User: How can a nanobody grip a patch of strand and loop where small nonpolar side chains and bare glycines lie among charged groups that are costly to take out of water? The target is a thioesterase domain-containing protein from Tsukamurella.

Target: MTFQELVDYNASLPFNRWAGIEVLSADREEVVLRLERRDDLCQNVGGLHAALIAGVLENACGYALAMHPGAGGLVTQMDTQFLRPAQGEAFLAVGRVIKPGSKQSFSEADFFVEVDGARGPRFATARALIVPS

Starting nanobody: QVQLQESGGGLVQPGGSLRLSCAASGSLYDNNIMGWYRQTPGNQRELVATITSGDTPNYADSLKGRFTISRENAENTVYLQMNSLKPEDTAIYYCKYVEWDDDDDLYDYWGQGTQVTVSS

The predicted pose of the binder on its target:
Amino acid sequence: MTFQELVDYNASLPFNRWAGIEVLSADREEVVLRLERRDDLCQNVGGLHAALIAGVLENACGYALAMHPGAGGLVTQMDTQFLRPAQGEAFLAVGRVIKPGSKQSFSEADFFVEVDGARGPRFATARALIVPS
Amino acid sequence: QVQLQESGGGLVQPGGSLRLSCAASGSLYDNNIMGWYRQTPGNQRELVATITSGDTPNYADSLKGRFTISRENAENTVYLQMNSLKPEDTAIYYCKYVEWDDDDDLYDYWGQGTQVTVSS
Repeated sequence: MTFQELVDYNASLPFNRWAGIEVLSADREEVVLRLERRDDLCQNVGGLHAALIAGVLENACGYALAMHPGAGGLVTQMDTQFLRPAQGEAFLAVGRVIKPGSKQSFSEADFFVEVDGARGPRFATARALIVPS
Repeated sequence: QVQLQESGGGLVQPGGSLRLSCAASGSLYDNNIMGWYRQTPGNQRELVATITSGDTPNYADSLKGRFTISRENAENTVYLQMNSLKPEDTAIYYCKYVEWDDDDDLYDYWGQGTQVTVSS
């Protein structure tokens, strides 16, 4: 899948359009997603909702695998660590393939507060098992 | 406290090159971002480039390909290599240093600025 194909695919998803999930860059090394803060995306103390955090990390994991030729599938298991409240004005999720495979693949993702366009403090992580659909 | 010392500005002809540098000193956290902003009269400072302590760069879209940011972590120094300079690159260039502690509290610092002038 090319970068532009991933952008178009992501934009086709109603939840991702509603949340404002943007694909900033994508190649075989990594996928970078960006999300701007809105109050309706947040939970109790003004940080991003944990469900949204997990959803964006799942996208980053799956999208990273989609950049590999002939690869792809469904995330069937994901571990998520919520390290700190996600507080800030914008956020960057970075996904990478740990190991591609014909029967199962593994990806990982990290979620950072964006500081001046750069990856600032990390507030969440995930690892995902992806199987062909 | 963090102190920033900028250098490398000056006058250059169109098509020329300059290398800006900024050294950070004092009590520094390992988690930090260094970068460059520029400002023309009557306008807000605009991002030029940033780089993390892990050497991950980020550039303003319009400047990608002409400018390269890099850093030397042993000296806590950031560099901006500016090539193929144009008159519209004329501005005051400011170093910025942002760091965060174990509680993810952010602290930002600005340099004094260095003038870059691109003219015939």

Advisor: It needs a close fit to the nonpolar surface and partners for any charges it buries. The structures and outcomes here are all computational predictions about the interface, not measurements. Numbering is sequential along each chain, not by an antibody scheme.

User: The first trial changes the binder's asparagine 58 to threonine and tryptophan 100 to asparagine. What happens?

Advisor: Asn58 in CDR2 rests against target Gly117, and Trp100 in CDR3 covers target Gly120 and Pro121. Predicted binding is greatly reduced, with no reliable pose. Losing a broad ring over glycine and proline may matter, though neither substitution is isolated.

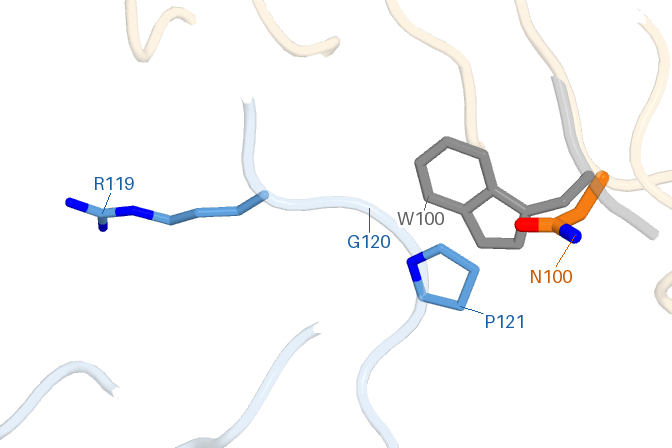
Tryptophan 100 to asparagine, overlaid on the earlier pose near target Gly120 and Pro121, with the old side chain gray, the new orange and the target blue. Dashes in these pictures mark polar contacts in a single prediction; the text goes by what most predictions agree on, which may be fewer bonds.

User: What about asparagine 58 to leucine with lysine 96 to arginine?

Advisor: Asn58 meets target Gly117, while Lys96 in CDR3 forms a salt bridge with target Asp116. The pair is computed to be very unfavorable, and its placement is uncertain. Arginine keeps the charge, so its shape or leucine's lack of polarity may be responsible.

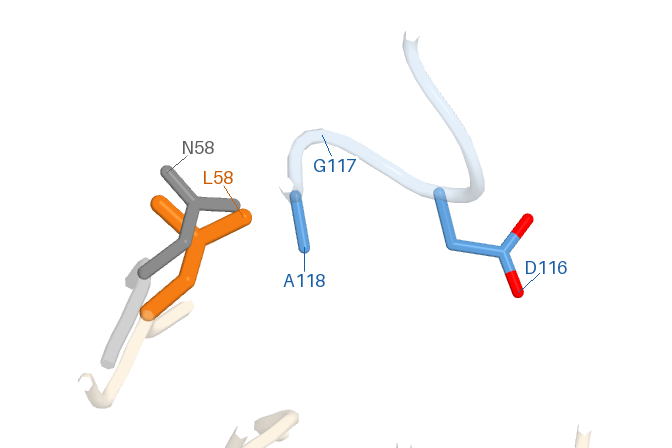
Asparagine 58 to leucine beside target Gly117.

User: And threonine 50 to arginine with tryptophan 100 to asparagine?

Advisor: Thr50 in CDR2 hydrogen-bonds to the backbone of target Asp116, and Trp100 lies over target Gly120 and Pro121. Predicted binding is sharply reduced. No dependable pose emerges, but arginine plausibly overfills the space threonine occupies.

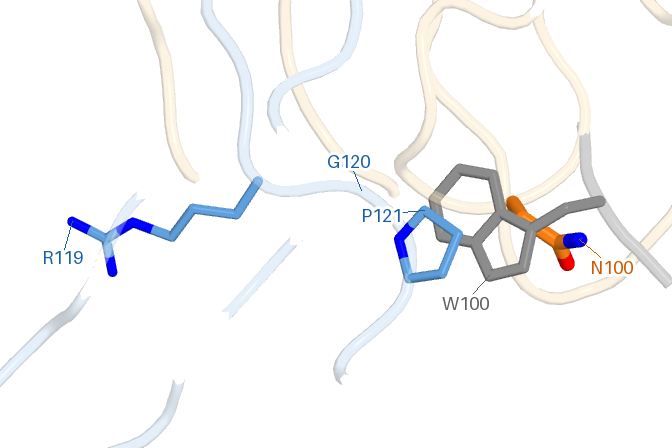
Tryptophan 100 to asparagine, overlaid on the earlier pose by target Gly120 and Pro121.

User: How do isoleucine 33 to phenylalanine and valine 98 to isoleucine fare?

Advisor: Ile33 in CDR1 touches target Val115 and Ala118, and Val98 in CDR3 shares that valine. The combination is computed to be strongly unfavorable, with no settled pose. A rigid ring may be too bulky against these small residues.

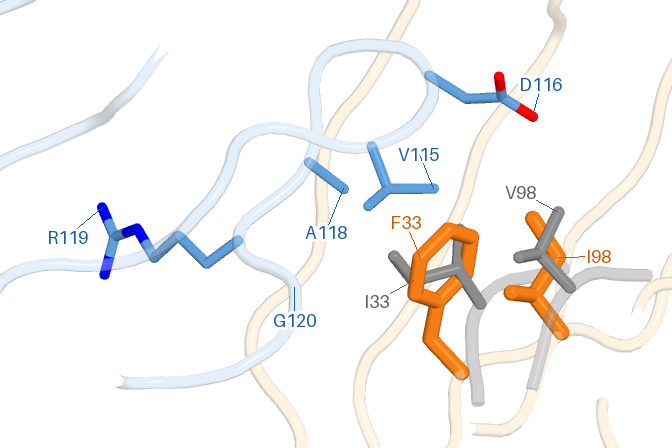
Isoleucine 33 to phenylalanine and valine 98 to isoleucine around target Val115 and Ala118.

User: What of asparagine 58 to glutamate and tryptophan 100 to methionine?

Advisor: The original residues cover target Gly117, Gly120 and Pro121. Predicted binding is much reduced, and the complex is uncertain. Glutamate might repel target Asp116, and methionine lacks tryptophan's flat face.

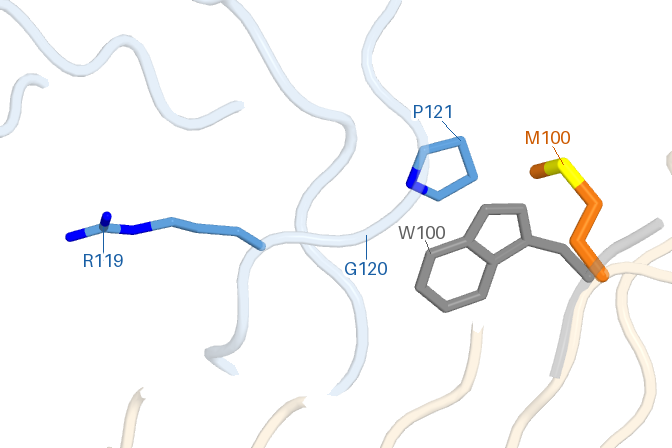
Tryptophan 100 to methionine, overlaid on the earlier pose near target Gly120 and Pro121.

User: And threonine 56 to asparagine with valine 98 to isoleucine?

Advisor: Thr56 in CDR2 only grazes target Arg119, while Val98 meets target Val115. Predicted binding is improved, and both substitutions carry forward in the best design so far. Asn56 now lies against Arg119, and Ile98 reaches target Asp116 as well as Val115. Binder Lys96 loses its packing against Asp116 but keeps the salt bridge. Closer filling of the interface by either new residue could explain the gain.

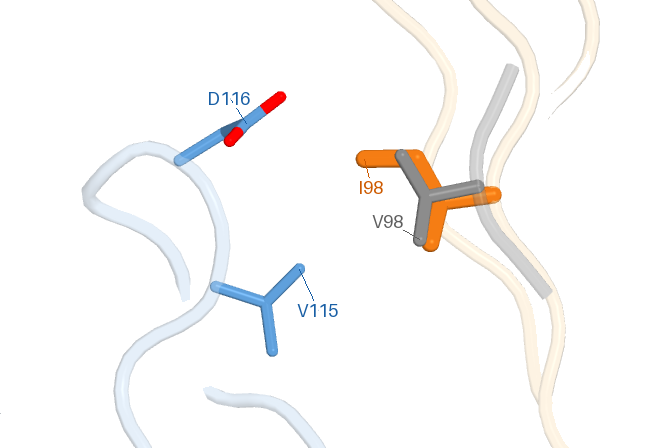
Valine 98 to isoleucine beside target Val115 and Asp116.

User: From there, what do threonine 52 to isoleucine and tryptophan 100 to leucine do?

Advisor: Thr52 in CDR2 leans on target Arg119, and Trp100 on target Gly120 and Pro121. This trial is computed to be very unfavorable and yields no trustworthy pose. Losing a hydroxyl near arginine, or the large ring, may be the cost.

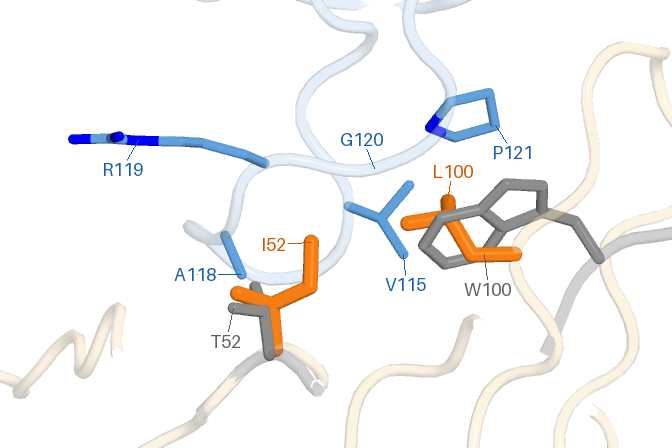
Threonine 52 to isoleucine and tryptophan 100 to leucine, overlaid on the earlier pose near target Arg119, Gly120 and Pro121.

User: How about threonine 50 to tyrosine and aspartate 104 to valine?

Advisor: Thr50 bonds to the target's Asp116 backbone. Asp104 in CDR3 touches target Pro121 and forms a salt bridge with target Arg84. Predicted binding is greatly reduced, leaving the pose unresolved. Tyrosine may be too long to reproduce threonine's bond, and branched valine may strain the loop.

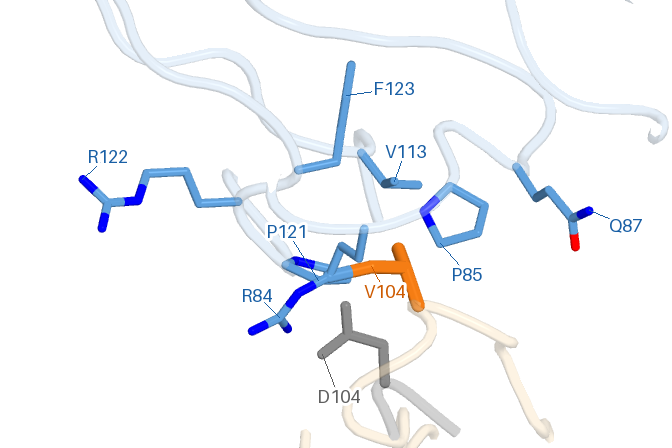
Aspartate 104 to valine near target Arg84 and Pro121.

User: And asparagine 58 to serine with isoleucine 98 to phenylalanine?

Advisor: Asn58 contacts target Gly117, and Ile98 contacts target Val115 and Asp116. Together the substitutions are computed to be highly unfavorable. With no clear pose, a gap at serine or crowding by phenylalanine is only a guess.

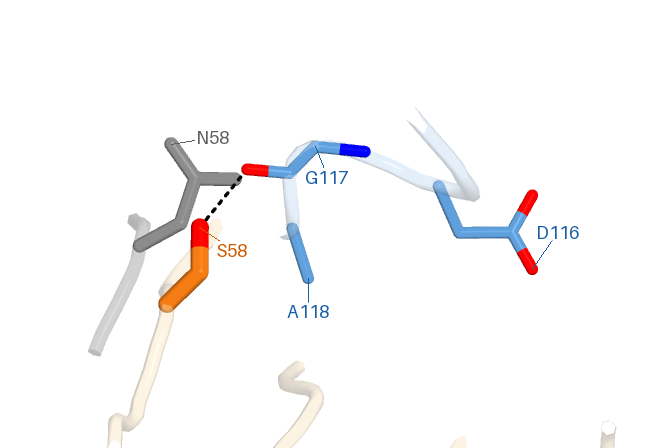
Asparagine 58 to serine beside target Gly117.

User: What comes of isoleucine 33 to methionine and asparagine 58 to tyrosine?

Advisor: Ile33 sits against target Val115 and Ala118, and Asn58 against target Gly117. Predicted binding is steeply reduced, with no reliable placement. Both replacements are longer and may hold the target's turn away.

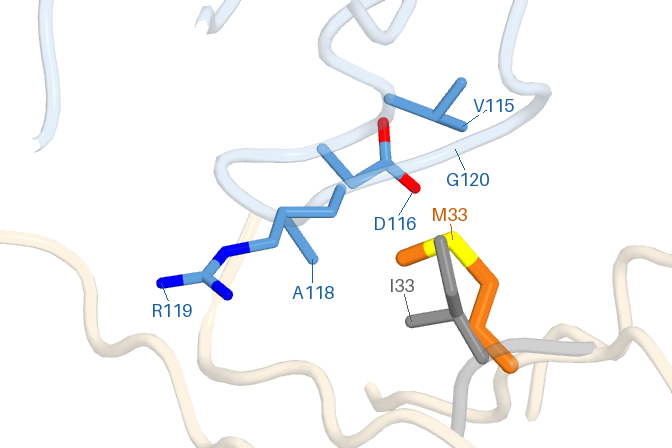
Isoleucine 33 to methionine near target Val115 and Ala118.

User: And threonine 50 to isoleucine with isoleucine 98 to arginine?

Advisor: Both original residues touch target Asp116, and Ile98 also meets target Val115. The result is computed to be strongly unfavorable, and the pose is doubtful. Removing the bonding hydroxyl and putting a charge beside valine are both plausible causes.

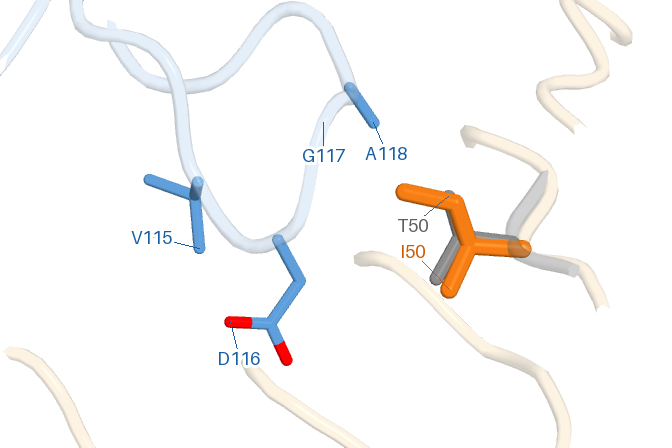
Threonine 50 to isoleucine, overlaid on the earlier pose by target Asp116.

User: What about tryptophan 100 to methionine and aspartate 104 to leucine?

Advisor: Trp100 covers target Gly120 and Pro121, while Asp104 meets that proline and target Arg84. Predicted binding is heavily reduced, and no convincing complex emerges. The missing ring is again a suspect, though leucine may contribute.

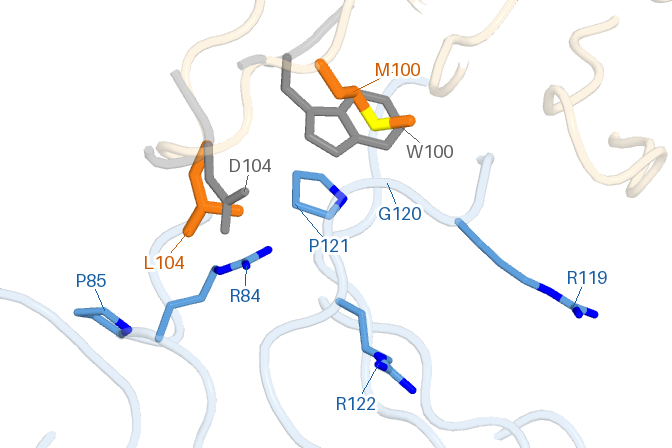
Tryptophan 100 to methionine and aspartate 104 to leucine near target Arg84, Gly120 and Pro121.

User: How do isoleucine 98 to leucine and aspartate 103 to tryptophan do?

Advisor: Ile98 touches target Val115 and Asp116, and Asp103 in CDR3 just brushes target Arg84. The pair is computed to be very unfavorable. Leu98 keeps only Val115, Trp103 still merely brushes Arg84, and binder Leu106 loses its contact with Val115. Packing around that valine seems disturbed, with little gained from the new ring.

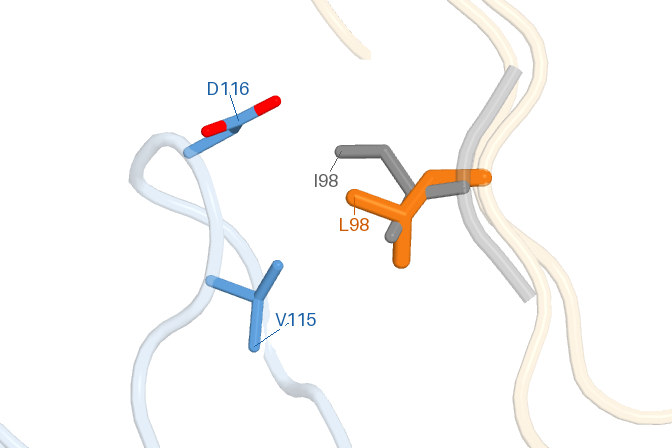
Isoleucine 98 to leucine beside target Val115 and Asp116.

User: And lysine 96 to asparagine with aspartate 102 to glutamate?

Advisor: Lys96 pairs with target Asp116, and Asp102 in CDR3 hydrogen-bonds through its backbone to target Arg84. Predicted binding is greatly reduced, with no dependable pose. Leaving Asp116 without its positive partner is a likely cause.

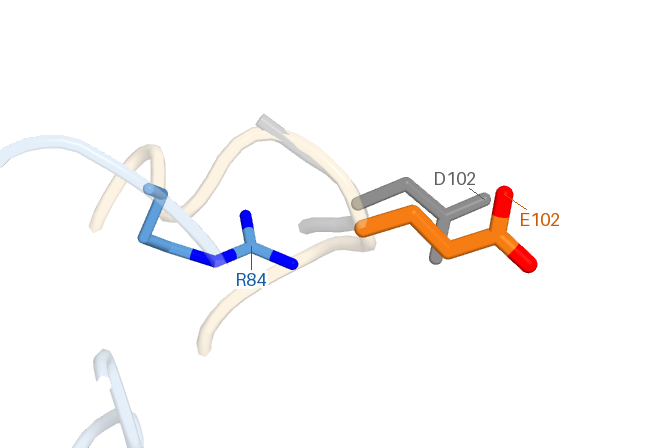
Aspartate 102 to glutamate near target Arg84.

User: What follows from asparagine 31 to glutamate and aspartate 104 to glycine?

Advisor: Asn31 in CDR1 has no lasting target contact, whereas Asp104 has its salt bridge to target Arg84 and touches target Pro121. Predicted binding is improved, making this the best design so far. Glu31 skims Arg84, Gly104 skims Arg84 and Pro121, and both that salt bridge and binder Thr50's hydrogen bond disappear. These contacts do not explain the gain, though glycine might relax the loop.

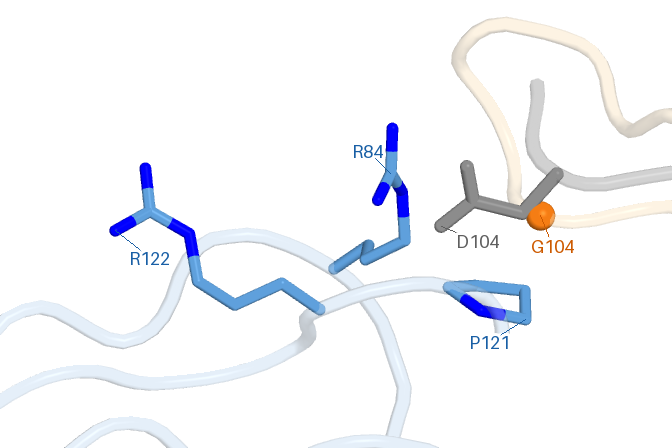
Aspartate 104 to glycine near target Arg84 and Pro121.

User: With those kept, what about tyrosine 29 to lysine and glycine 54 to glutamate?

Advisor: Neither Tyr29 in CDR1 nor Gly54 in CDR2 consistently touches the target. The trial is computed to be favorable, and both substitutions join the best design so far. The new residues make no steady contact either, but binder Thr50 regains its bond to the target's Asp116 backbone, while binder Ile98 stops touching Asp116. The effect is presumably indirect.

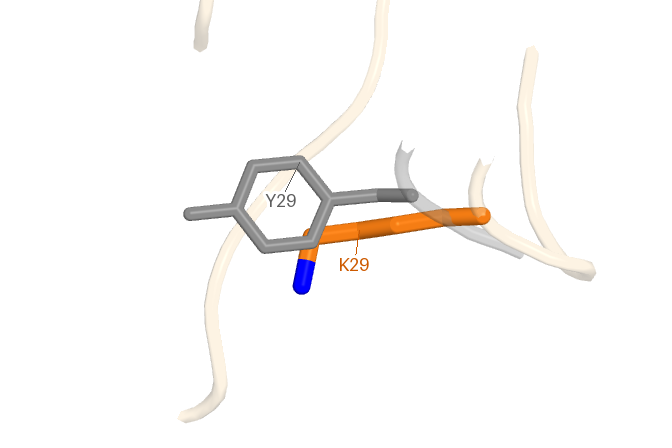
Tyrosine 29 to lysine, with no target residue close enough to draw.

User: And isoleucine 98 to tyrosine with tryptophan 100 to leucine?

Advisor: Ile98 rests on target Val115, and Trp100 on target Gly120 and Pro121. Predicted binding is sharply reduced, and the pose is uncertain. Tyrosine may crowd the valine while leucine covers too little.

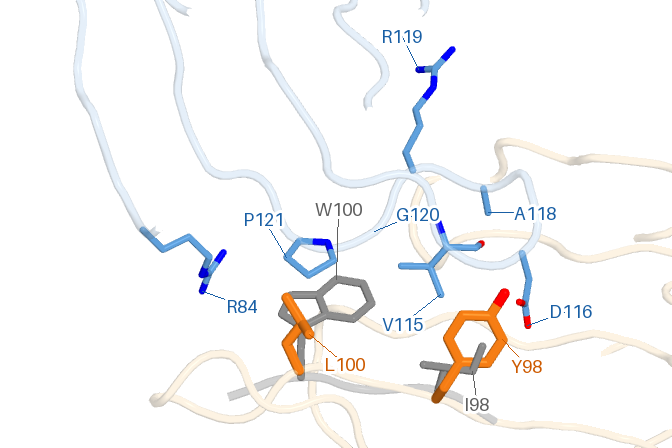
Isoleucine 98 to tyrosine and tryptophan 100 to leucine, overlaid on the earlier pose near target Val115, Gly120 and Pro121.

User: Which design is best overall?

Advisor: It carries Lys29, Glu31, Glu54, Asn56, Ile98 and Gly104. Its predicted binding is greatly improved over the start, and its interface is confidently modelled.

Final nanobody: QVQLQESGGGLVQPGGSLRLSCAASGSLKDENIMGWYRQTPGNQRELVATITSEDNPNYADSLKGRFTISRENAENTVYLQMNSLKPEDTAIYYCKYIEWDDDGDLYDYWGQGTQVTVSS

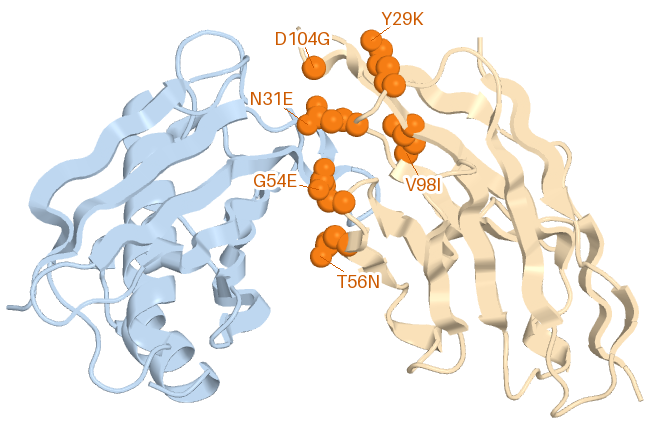
The final complex, with the target pale blue, the binder pale orange and side chains that differ from the start as orange spheres.

User: What does this target want from a binder?

Advisor: The predictions favor polar partners around target Asp116: a salt bridge from binder Lys96, a hydrogen bond from framework Tyr37 and another to its backbone from Thr50. Beside these, the binder's aliphatic Ile33, Ile98 and Leu106 gather around target Val115, and its broad Trp100 covers target Gly120 and Pro121. Compact polar binder residues complete the fit. Asn58 meets target Gly117, Thr52 and the hydrogen-bonding Asn56 meet target Arg119, and Asp102's backbone holds target Arg84.

The predictions disfavor pairs that shrink binder Trp100, replace Lys96 or Asn58, enlarge Thr50, lengthen Ile33, or put a ring or charge at position 98. The salt bridge from binder position 104 appears dispensable, and positions outside the contact surface can help. Because every trial changes two residues, these single-position preferences remain inferences.